Client: Which surface of the target does this nanobody cover?

Consultant: A mostly helical face, plus a neighboring strand, of the plasmid stabilization system protein ParE from Chryseobacterium. All structures and outcomes here are computed, so experiments might show something different.

Client: Here is the target: MKKVVWSVKAQKNYRDNLLYLKEFWTKKEIKKFMKAVDTAVVNISQNPYIGSAYEENIHYRKYLIVEQIYLYYRLTEKDEILLASFWNNYQNPEKLKKFLP

And the starting binder: EVQLVESGGGLVQPGGSLRLSCAASGFIFSNYAMSWVRQAPGKGLEWIGRIDSGGSTNYNPSLKSLVTISRDNSKNTLYLQMNSLRAEDTATYYCARDILLSGDVPYGDLDFLFYWGQGTTVTVSS

The predicted pose of the binder on its target:
């Protein structure tokens, strides 16, 4: 397993996604998101190439957390995993409501 | 699977001291802030404090003088040291994984605590 480092941006993105979900989703759905992130981090730490190459910059890979949110990461020169950001395609509450089943 | 298991509770006399432990597994412990929360019989949840991944602590002002939170990232263990215990400190004590923090989350917001241990009971009685 490789060492995982969270960038300041990724920490902020994760926190912001939780705050946003708290406003619009049930606690069950928030826990599902958190479990998906936990799983993703473990999987990436064991196999850094499990995500897809990010087309705009092939040094980064992306891993789908939930339908609208990707975790972007890369392998550093120290052979560590840098979690770089979460990208959420939804900007308003109605897009987040589509996230609900 | 995130798991948190508290231990170290029991019966202690007023004025005594006790150290609780919380063993964590199923996540990268060193990446997360951790919180302690307690619930006295018949009362609501009371946030005790939080320790971030780098060891910085933030405490409930009403409990600040009574408690010290520490962590050992090499052992995946969170600690709560309690001193000068009183009967009113009788409660079930829970550890909880907090979100990744750099100080932006409001103090004492339990709504961000989604992973909790089963709790360990502390009874302060003569």
């Amino acid at each position: 397993m490789k060492k995982v480092v969270w960038s300041v941006k990724a920490q902020k993105n994760y926190r912001d996604n939780l705050l946003y979900l708290k406003e619009f989703w049930t606690k069950k759905e928030i826990k599902k998101f958190m479990k998906a992130v936990d799983t993703a981090v473990v999987n990436i730490s064991q196999n850094p190439y499990i995500g897809s190459a990010y087309e705009e910059n092939i040094h980064y890979r992306k891993y789908l957390i939930v339908e609208q949110i990707y975790l972007y990461y890369r392998l550093t020169e120290k052979d560590e995993i840098l979690l770089a950001s979460f990208w959420n395609n939804y900007q308003n509450p109605e897009k987040l409501k589509k996230f609900l089943p | 699977e995130v798991q948190l298991v508290e231990s170290g509770g029991g019966l202690v006399q007023p004025g005594g001291s006790l150290r609780l432990s919380c063993a964590a597994s199923g996540f990268i412990f060193s990446n997360y802030a951790m919180s302690w929360v307690r619930q006295a019989p018949g009362k609501g949840l009371e946030w005790i404090g939080r320790i971030d991944s780098g060891g910085s602590t933030n405490y409930n002002p009403s409990l600040k003088s009574l408690v010290t939170i520490s962590r050992d990232n090499s052992k995946n263990t969170l600690y709560l040291q309690m001193n000068s215990l009183r009967a009113e400190d009788t409660a079930t004590y829970y550890c909880a994984r907090d979100i990744l923090l750099s100080g932006d989350v409001p103090y004492g917001d339990l709504d961000f605590l989604f992973y909790w241990g089963q709790g360990t009971t502390v009874t302060v009685s003569s």

What holds them together?

Consultant: Mostly the binder's CDR3 loop. In sequential rather than antibody numbering, its Arg97 and Tyr115 engage target Asp38, its Asp109 and Asp111 pair with target Lys22, and its Ile99, Phe112 and Phe114 lie against the helices. CDR1 reaches the target's strand at Val4 and Trp6.

Client: What does Ile99Arg in CDR3 do to the binder's affinity?

Consultant: Lowers it, by prediction. Isoleucine rests against target Leu18, while the mutant has no reliable placement. A long, positive side chain may fit poorly there. The starting design stays.

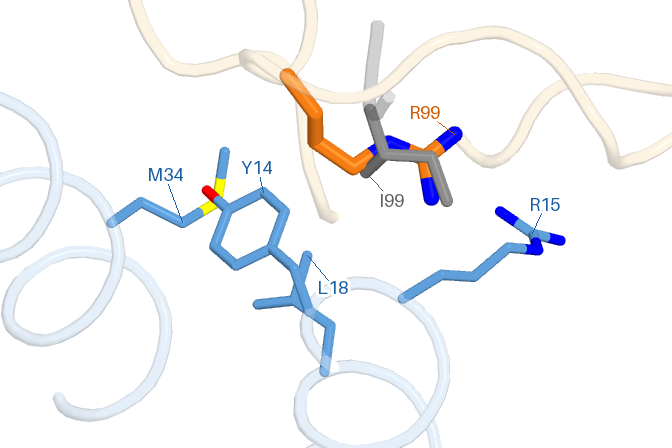
Ile99Arg near target Tyr14, Arg15, Leu18 and Met34, with the old side chain gray, the new one orange and target residues blue. These views use one predicted model apiece and draw its polar contacts as dashes; the text counts only contacts that most of the models share.

Client: Say whether Leu100Trp with Phe114Leu, both in CDR3, hurts or helps binding.

Consultant: Helps, in the model. Binder Leu100 only grazes target Arg15, whereas tryptophan lies against target Trp6 and Gln11. Binder position 114 keeps target Met34 but trades Lys27 and Ile30 for Lys31 and Lys35. Some CDR1 packing is lost. Either edit could be responsible, and both carry forward in the best design so far.

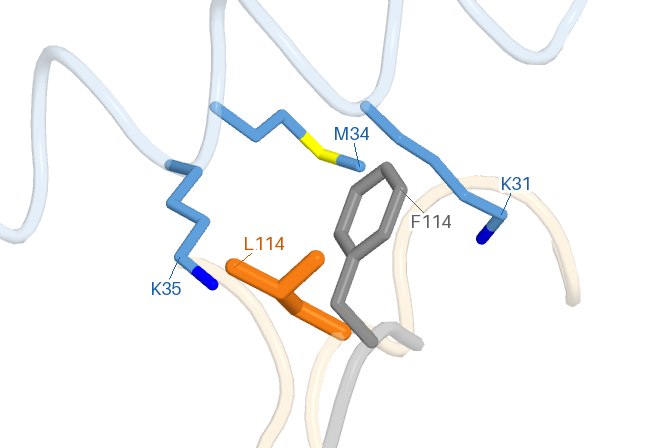
Phe114Leu by target Lys31, Met34 and Lys35, with the old binder overlaid on the new pose.

Client: Might Ile99Trp with Trp100Gln make it a weaker binder?

Consultant: Yes, it is predicted to be weaker. Binder position 99 moves from target Tyr14 and Leu18 to Trp6 and Tyr14, while the glutamine loses its predecessor's hold on target Trp6 and Gln11. Neither edit stays.

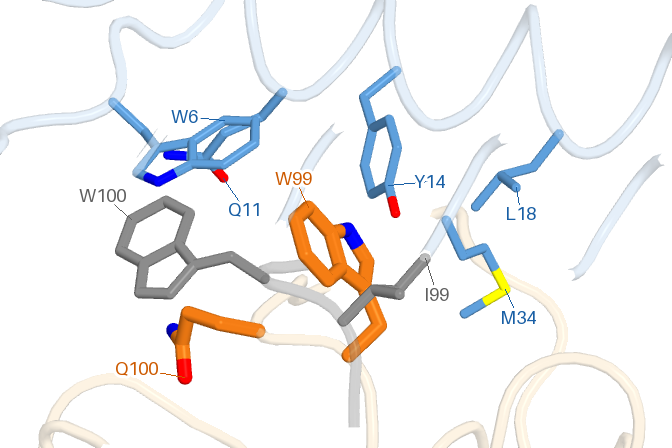
Ile99Trp and Trp100Gln among target Trp6, Gln11, Tyr14 and Leu18.

Client: What do Ile99Pro and Trp100Asn do to affinity?

Consultant: They lower predicted affinity. The binder shifts, with proline keeping target Leu18 but losing Tyr14, and asparagine meeting target Arg15 instead of Trp6 and Gln11. Proline's restricted backbone or the missing aromatic ring could be the cause.

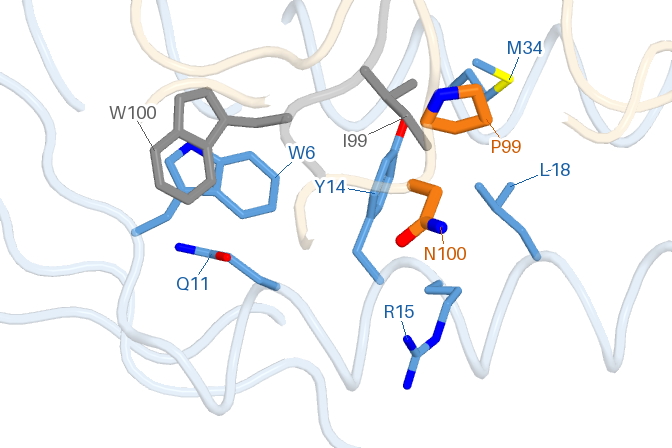
Ile99Pro and Trp100Asn near target Trp6, Gln11, Tyr14, Arg15 and Leu18.

Client: Does Asp111Gln hurt or help?

Consultant: It hurts modelled binding. In the best design so far, this aspartate forms salt bridges with target Lys22 and Lys27. With neutral glutamine the binder's placement is uncertain, suggesting that the charge matters.

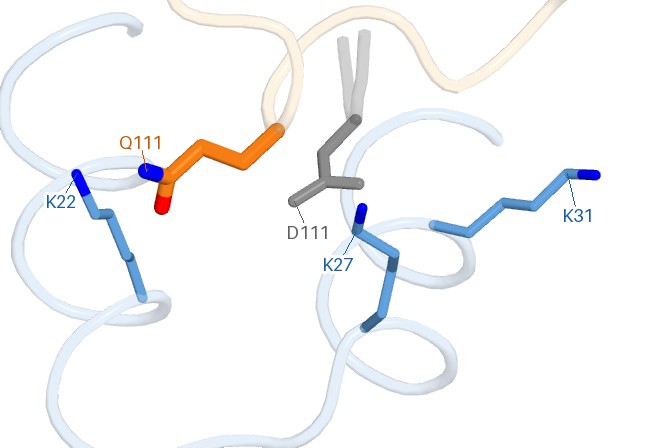
Asp111Gln beside target Lys22, Lys27 and Lys31.

Client: I wonder whether Asn31Ser in CDR1, with Phe112Gly, weakens the binder.

Consultant: Yes, it is predicted to be far weaker, with no dependable pose. Binder Asn31 only brushes target Val4, but binder Phe112 covers target Leu18, Leu19 and Lys22. Glycine removes that nonpolar cover, plausibly the larger loss.

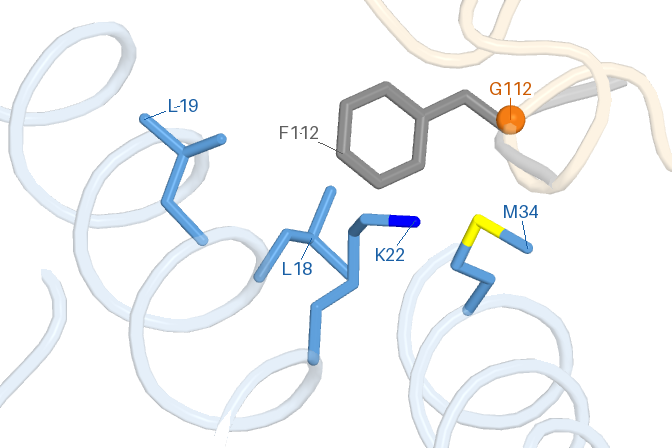
Phe112Gly overlaid on the earlier pose, near target Leu18, Leu19 and Lys22.

Client: What happens to affinity with Arg97Lys and Tyr115Phe?

Consultant: It is computed to fall. The arginine forms a salt bridge with target Asp38, and the tyrosine a hydrogen bond. The mutant's contacts are uncertain, but lysine has different geometry and phenylalanine lacks the hydroxyl, so even these conservative edits may disturb that pairing.

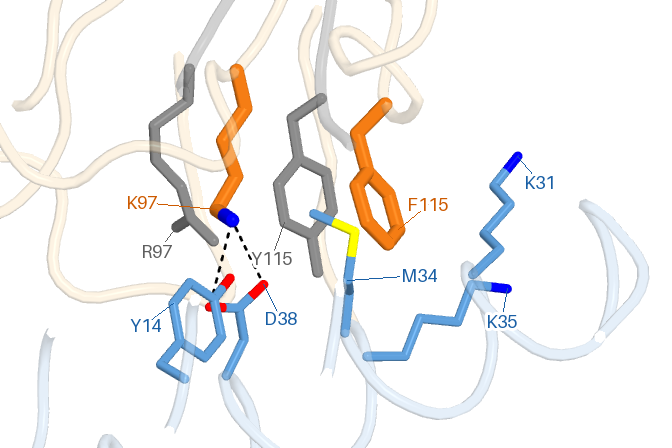
Arg97Lys and Tyr115Phe around target Met34, Lys35 and Asp38.

Client: Say whether Asp111Glu with Phe112Val hurts or helps.

Consultant: Hurts predicted binding badly, and no clear pose emerges. Glutamate keeps the charge that pairs with target Lys22 and Lys27 but holds it farther out, while valine may be too small to cover target Leu18 and Leu19.

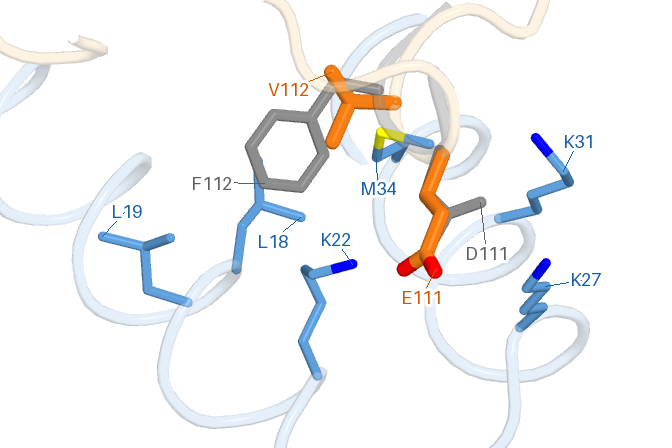
Asp111Glu and Phe112Val overlaid on the earlier pose, near target Leu18, Leu19, Lys22 and Lys27.

Client: Is the binder weaker with Asp111Gln and Tyr115Lys?

Consultant: Yes, far weaker in the model, and its placement is unresolved. The edits remove the charge facing target Lys22 and Lys27 and the hydroxyl bonded to target Asp38. Lysine could in principle pair with that aspartate, but apparently does not compensate.

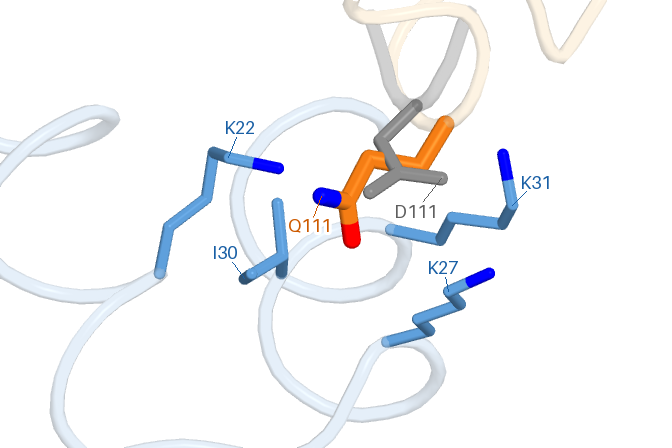
Asp111Gln overlaid on the earlier pose, beside target Lys22 and Lys27.

Client: What do Arg97Gln and Asp111Phe do to affinity?

Consultant: Predicted affinity drops sharply. Neither replacement is charged, so the salt bridges to target Asp38, Lys22 and Lys27 that those positions supply cannot form. That may be why no convincing pose appears.

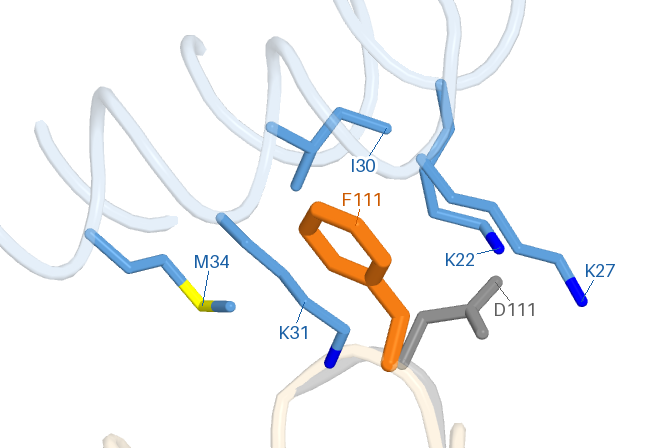
Asp111Phe overlaid on the earlier pose, by target Lys22, Lys27 and Ile30.

Client: Does Asn31Ser, with Ser53Phe in CDR2, hurt or help?

Consultant: It helps predicted binding. Binder Ser31 hydrogen-bonds to the backbone of target Val4, which asparagine only skims. Binder position 53, previously without a lasting contact, now lightly meets target Trp6 and Gln11. Binder Tyr32 loses its bond to target Asp38, while binder Tyr115 settles against that residue. Both edits carry forward, with the credit unresolved.

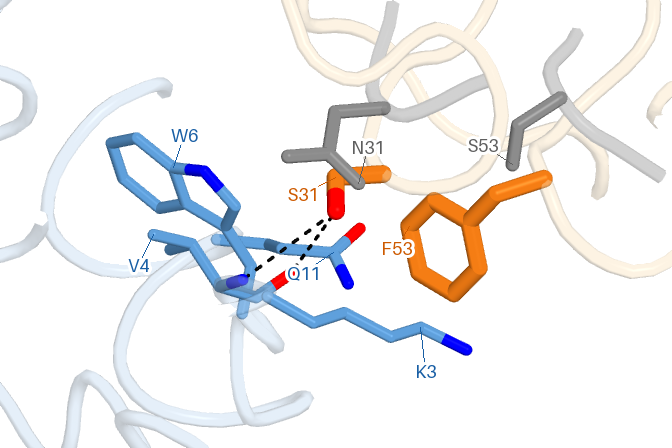
Asn31Ser and Ser53Phe near target Val4, Trp6 and Gln11.

Client: Might Ser31Asn, with Asp104Phe in CDR3, weaken it?

Consultant: Yes, greatly, by prediction. The bond to target Val4 disappears, and phenylalanine finds no lasting partner where aspartate brushes target Arg15. Target Asp38 regains binder Tyr32 but loses binder Tyr115, so the effects reach beyond the edited positions.

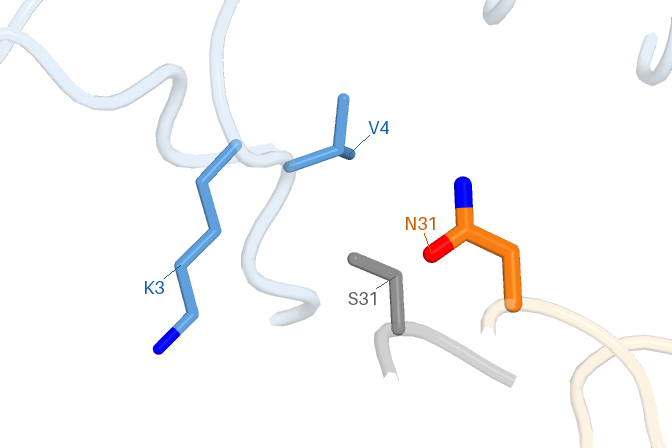
Ser31Asn beside target Lys3 and Val4.

Client: How do Phe53Thr and Asp104Tyr affect affinity?

Consultant: They lower it in the model. The phenylalanine's light contacts with target Trp6 and Gln11 vanish, as does the aspartate's with target Arg15. Such faint contacts explain little of the outcome.

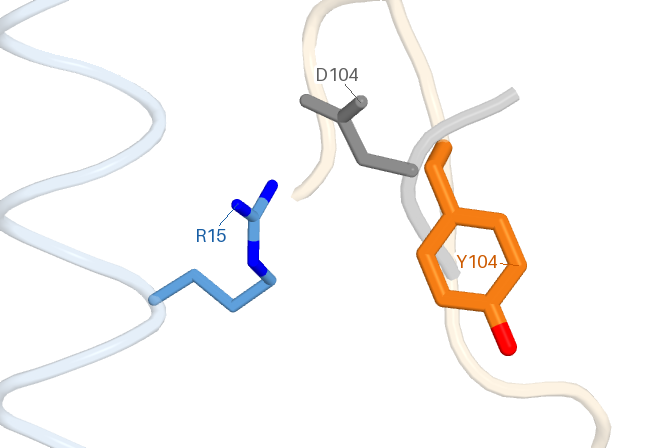
Asp104Tyr near target Arg15.

Client: Say whether Trp100Tyr with Phe112Gln hurts or helps.

Consultant: Hurts computed binding severely, leaving the pose undetermined. Binder Trp100 has no persistent contact in the best design so far, whereas binder Phe112 covers target Leu18, Leu19 and Lys22. Polar glutamine facing those leucines is a likely cause, though it is not isolated.

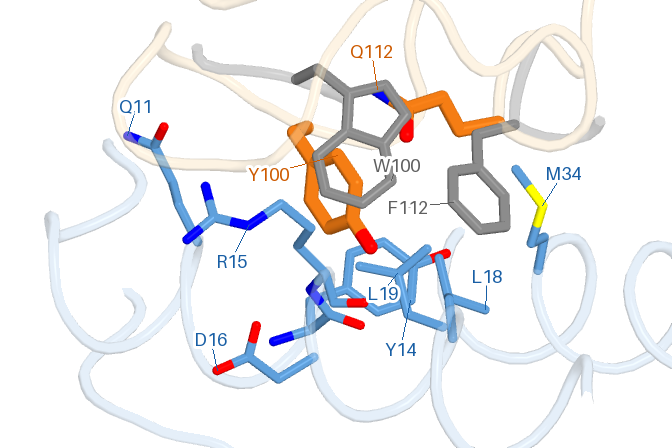
Trp100Tyr and Phe112Gln overlaid on the earlier pose, near target Arg15, Leu18 and Leu19.

Client: Does Asp104Leu alone make a weaker binder?

Consultant: Yes, it is expected to be weaker. Leucine trades a glancing contact with target Arg15 for equally faint ones with target Val8 and Lys12. A negative charge may be useful near these basic residues even without a salt bridge.

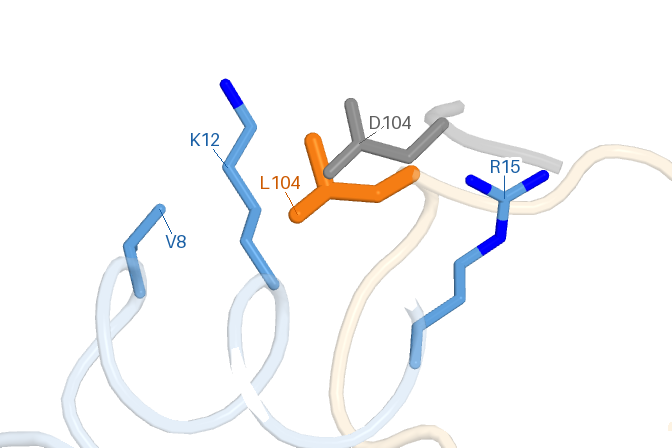
Asp104Leu among target Val8, Lys12 and Arg15.

Client: What do Phe53Asn and Leu114Trp do to affinity?

Consultant: They cut predicted affinity steeply, and the mutant cannot be placed reliably. Binder Leu114 fits against target Lys31, Met34 and Lys35, where tryptophan may be too bulky. The ring near target Trp6 and Gln11 is also gone.

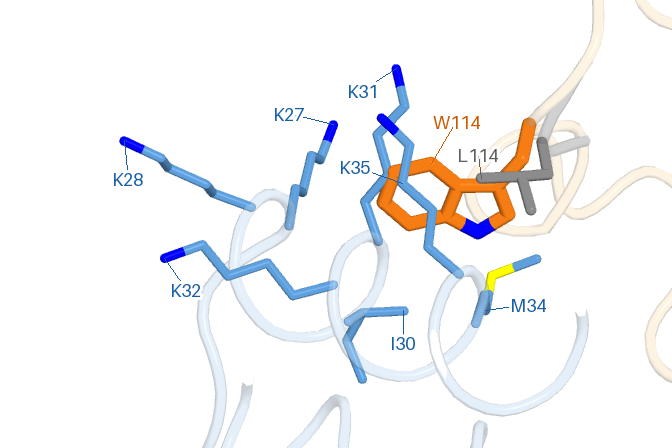
Leu114Trp overlaid on the earlier pose, by target Lys31, Met34 and Lys35.

Client: Does Ile99Glu hurt or help?

Consultant: It helps predicted binding greatly and carries forward. Isoleucine lies against target Tyr14 and Leu18. Glutamate rests against target Tyr14 and Met34 and also hydrogen-bonds to that tyrosine. Its carbon stem seems to preserve packing while its tip supplies a polar partner. CDR1 also gains contacts with target Val4 and Trp6, although CDR3 loses some packing against target Lys22 and Lys31.

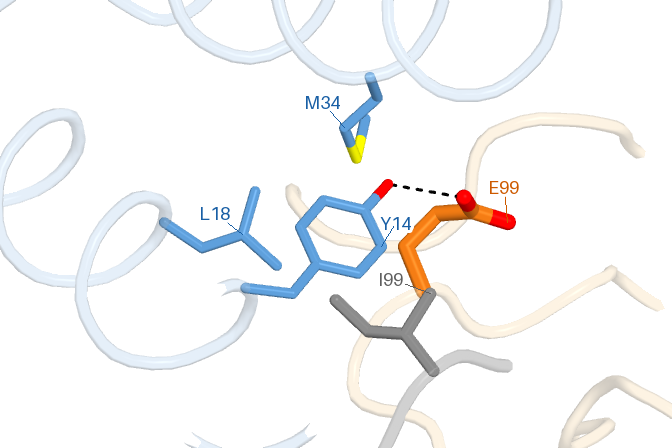
Ile99Glu among target Tyr14, Leu18 and Met34.

Client: I wonder whether Arg97Ser with Asp109Pro weakens the binder.

Consultant: Yes, it is modelled as much weaker, without a trustworthy pose. The original residues form salt bridges with target Asp38 and Lys22, respectively. Both charges go, and proline may also distort the loop.

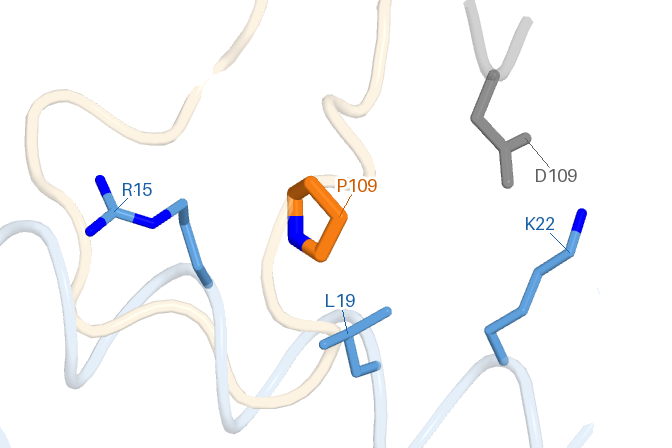
Asp109Pro overlaid on the earlier pose, near target Arg15, Leu19 and Lys22.

Client: What do Arg97Tyr and Asp111Glu do to affinity?

Consultant: They lower it greatly, by prediction, and the new contacts are uncertain. Tyrosine cannot replace the salt bridge to target Asp38, and glutamate may overreach where aspartate pairs with target Lys22 and Lys27.

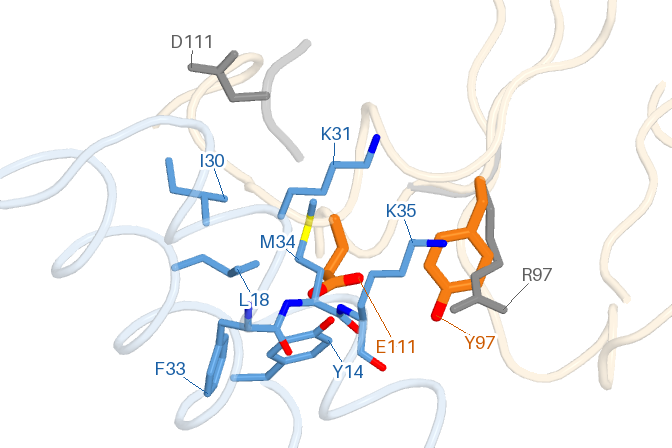
Arg97Tyr and Asp111Glu overlaid on the earlier pose, near target Tyr14, Ile30, Lys31 and Met34.

Client: Which design is best overall?

Consultant: The one carrying Asn31Ser, Ser53Phe, Ile99Glu, Leu100Trp and Phe114Leu, predicted to bind far better than the start: EVQLVESGGGLVQPGGSLRLSCAASGFIFSSYAMSWVRQAPGKGLEWIGRIDFGGSTNYNPSLKSLVTISRDNSKNTLYLQMNSLRAEDTATYYCARDEWLSGDVPYGDLDFLLYWGQGTTVTVSS

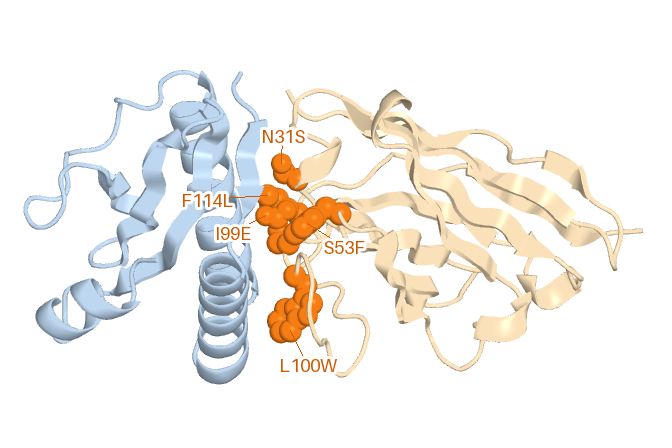
The final complex, with the target pale blue, the binder pale orange and side chains that differ from the start as orange spheres.

Client: So what does this target want from a binder?

Consultant: The predictions favor a CDR3 that combines well-placed charges with nonpolar cover. The clearest single-edit evidence supports binder Glu99 against target Tyr14, binder Asp111 between target Lys22 and Lys27, and binder Asp104 near target Arg15.

Paired edits, where credit is less certain, favor binder Arg97 and Tyr115 at target Asp38, binder Asp109 at target Lys22, the aromatic binder Phe112 over target Leu18, and the medium-sized binder Leu114 against target Met34. Around these, the small, polar binder Ser31 bonds to the target's strand, binder Phe53 meets target Gln11, and binder Trp100 ends up against target Arg15 and Leu19.

On the binder, the predictions argue against neutralizing the salt bridges, putting arginine at 99 or hydrophobic residues at 104, making 112 small or polar, and crowding 114 with tryptophan.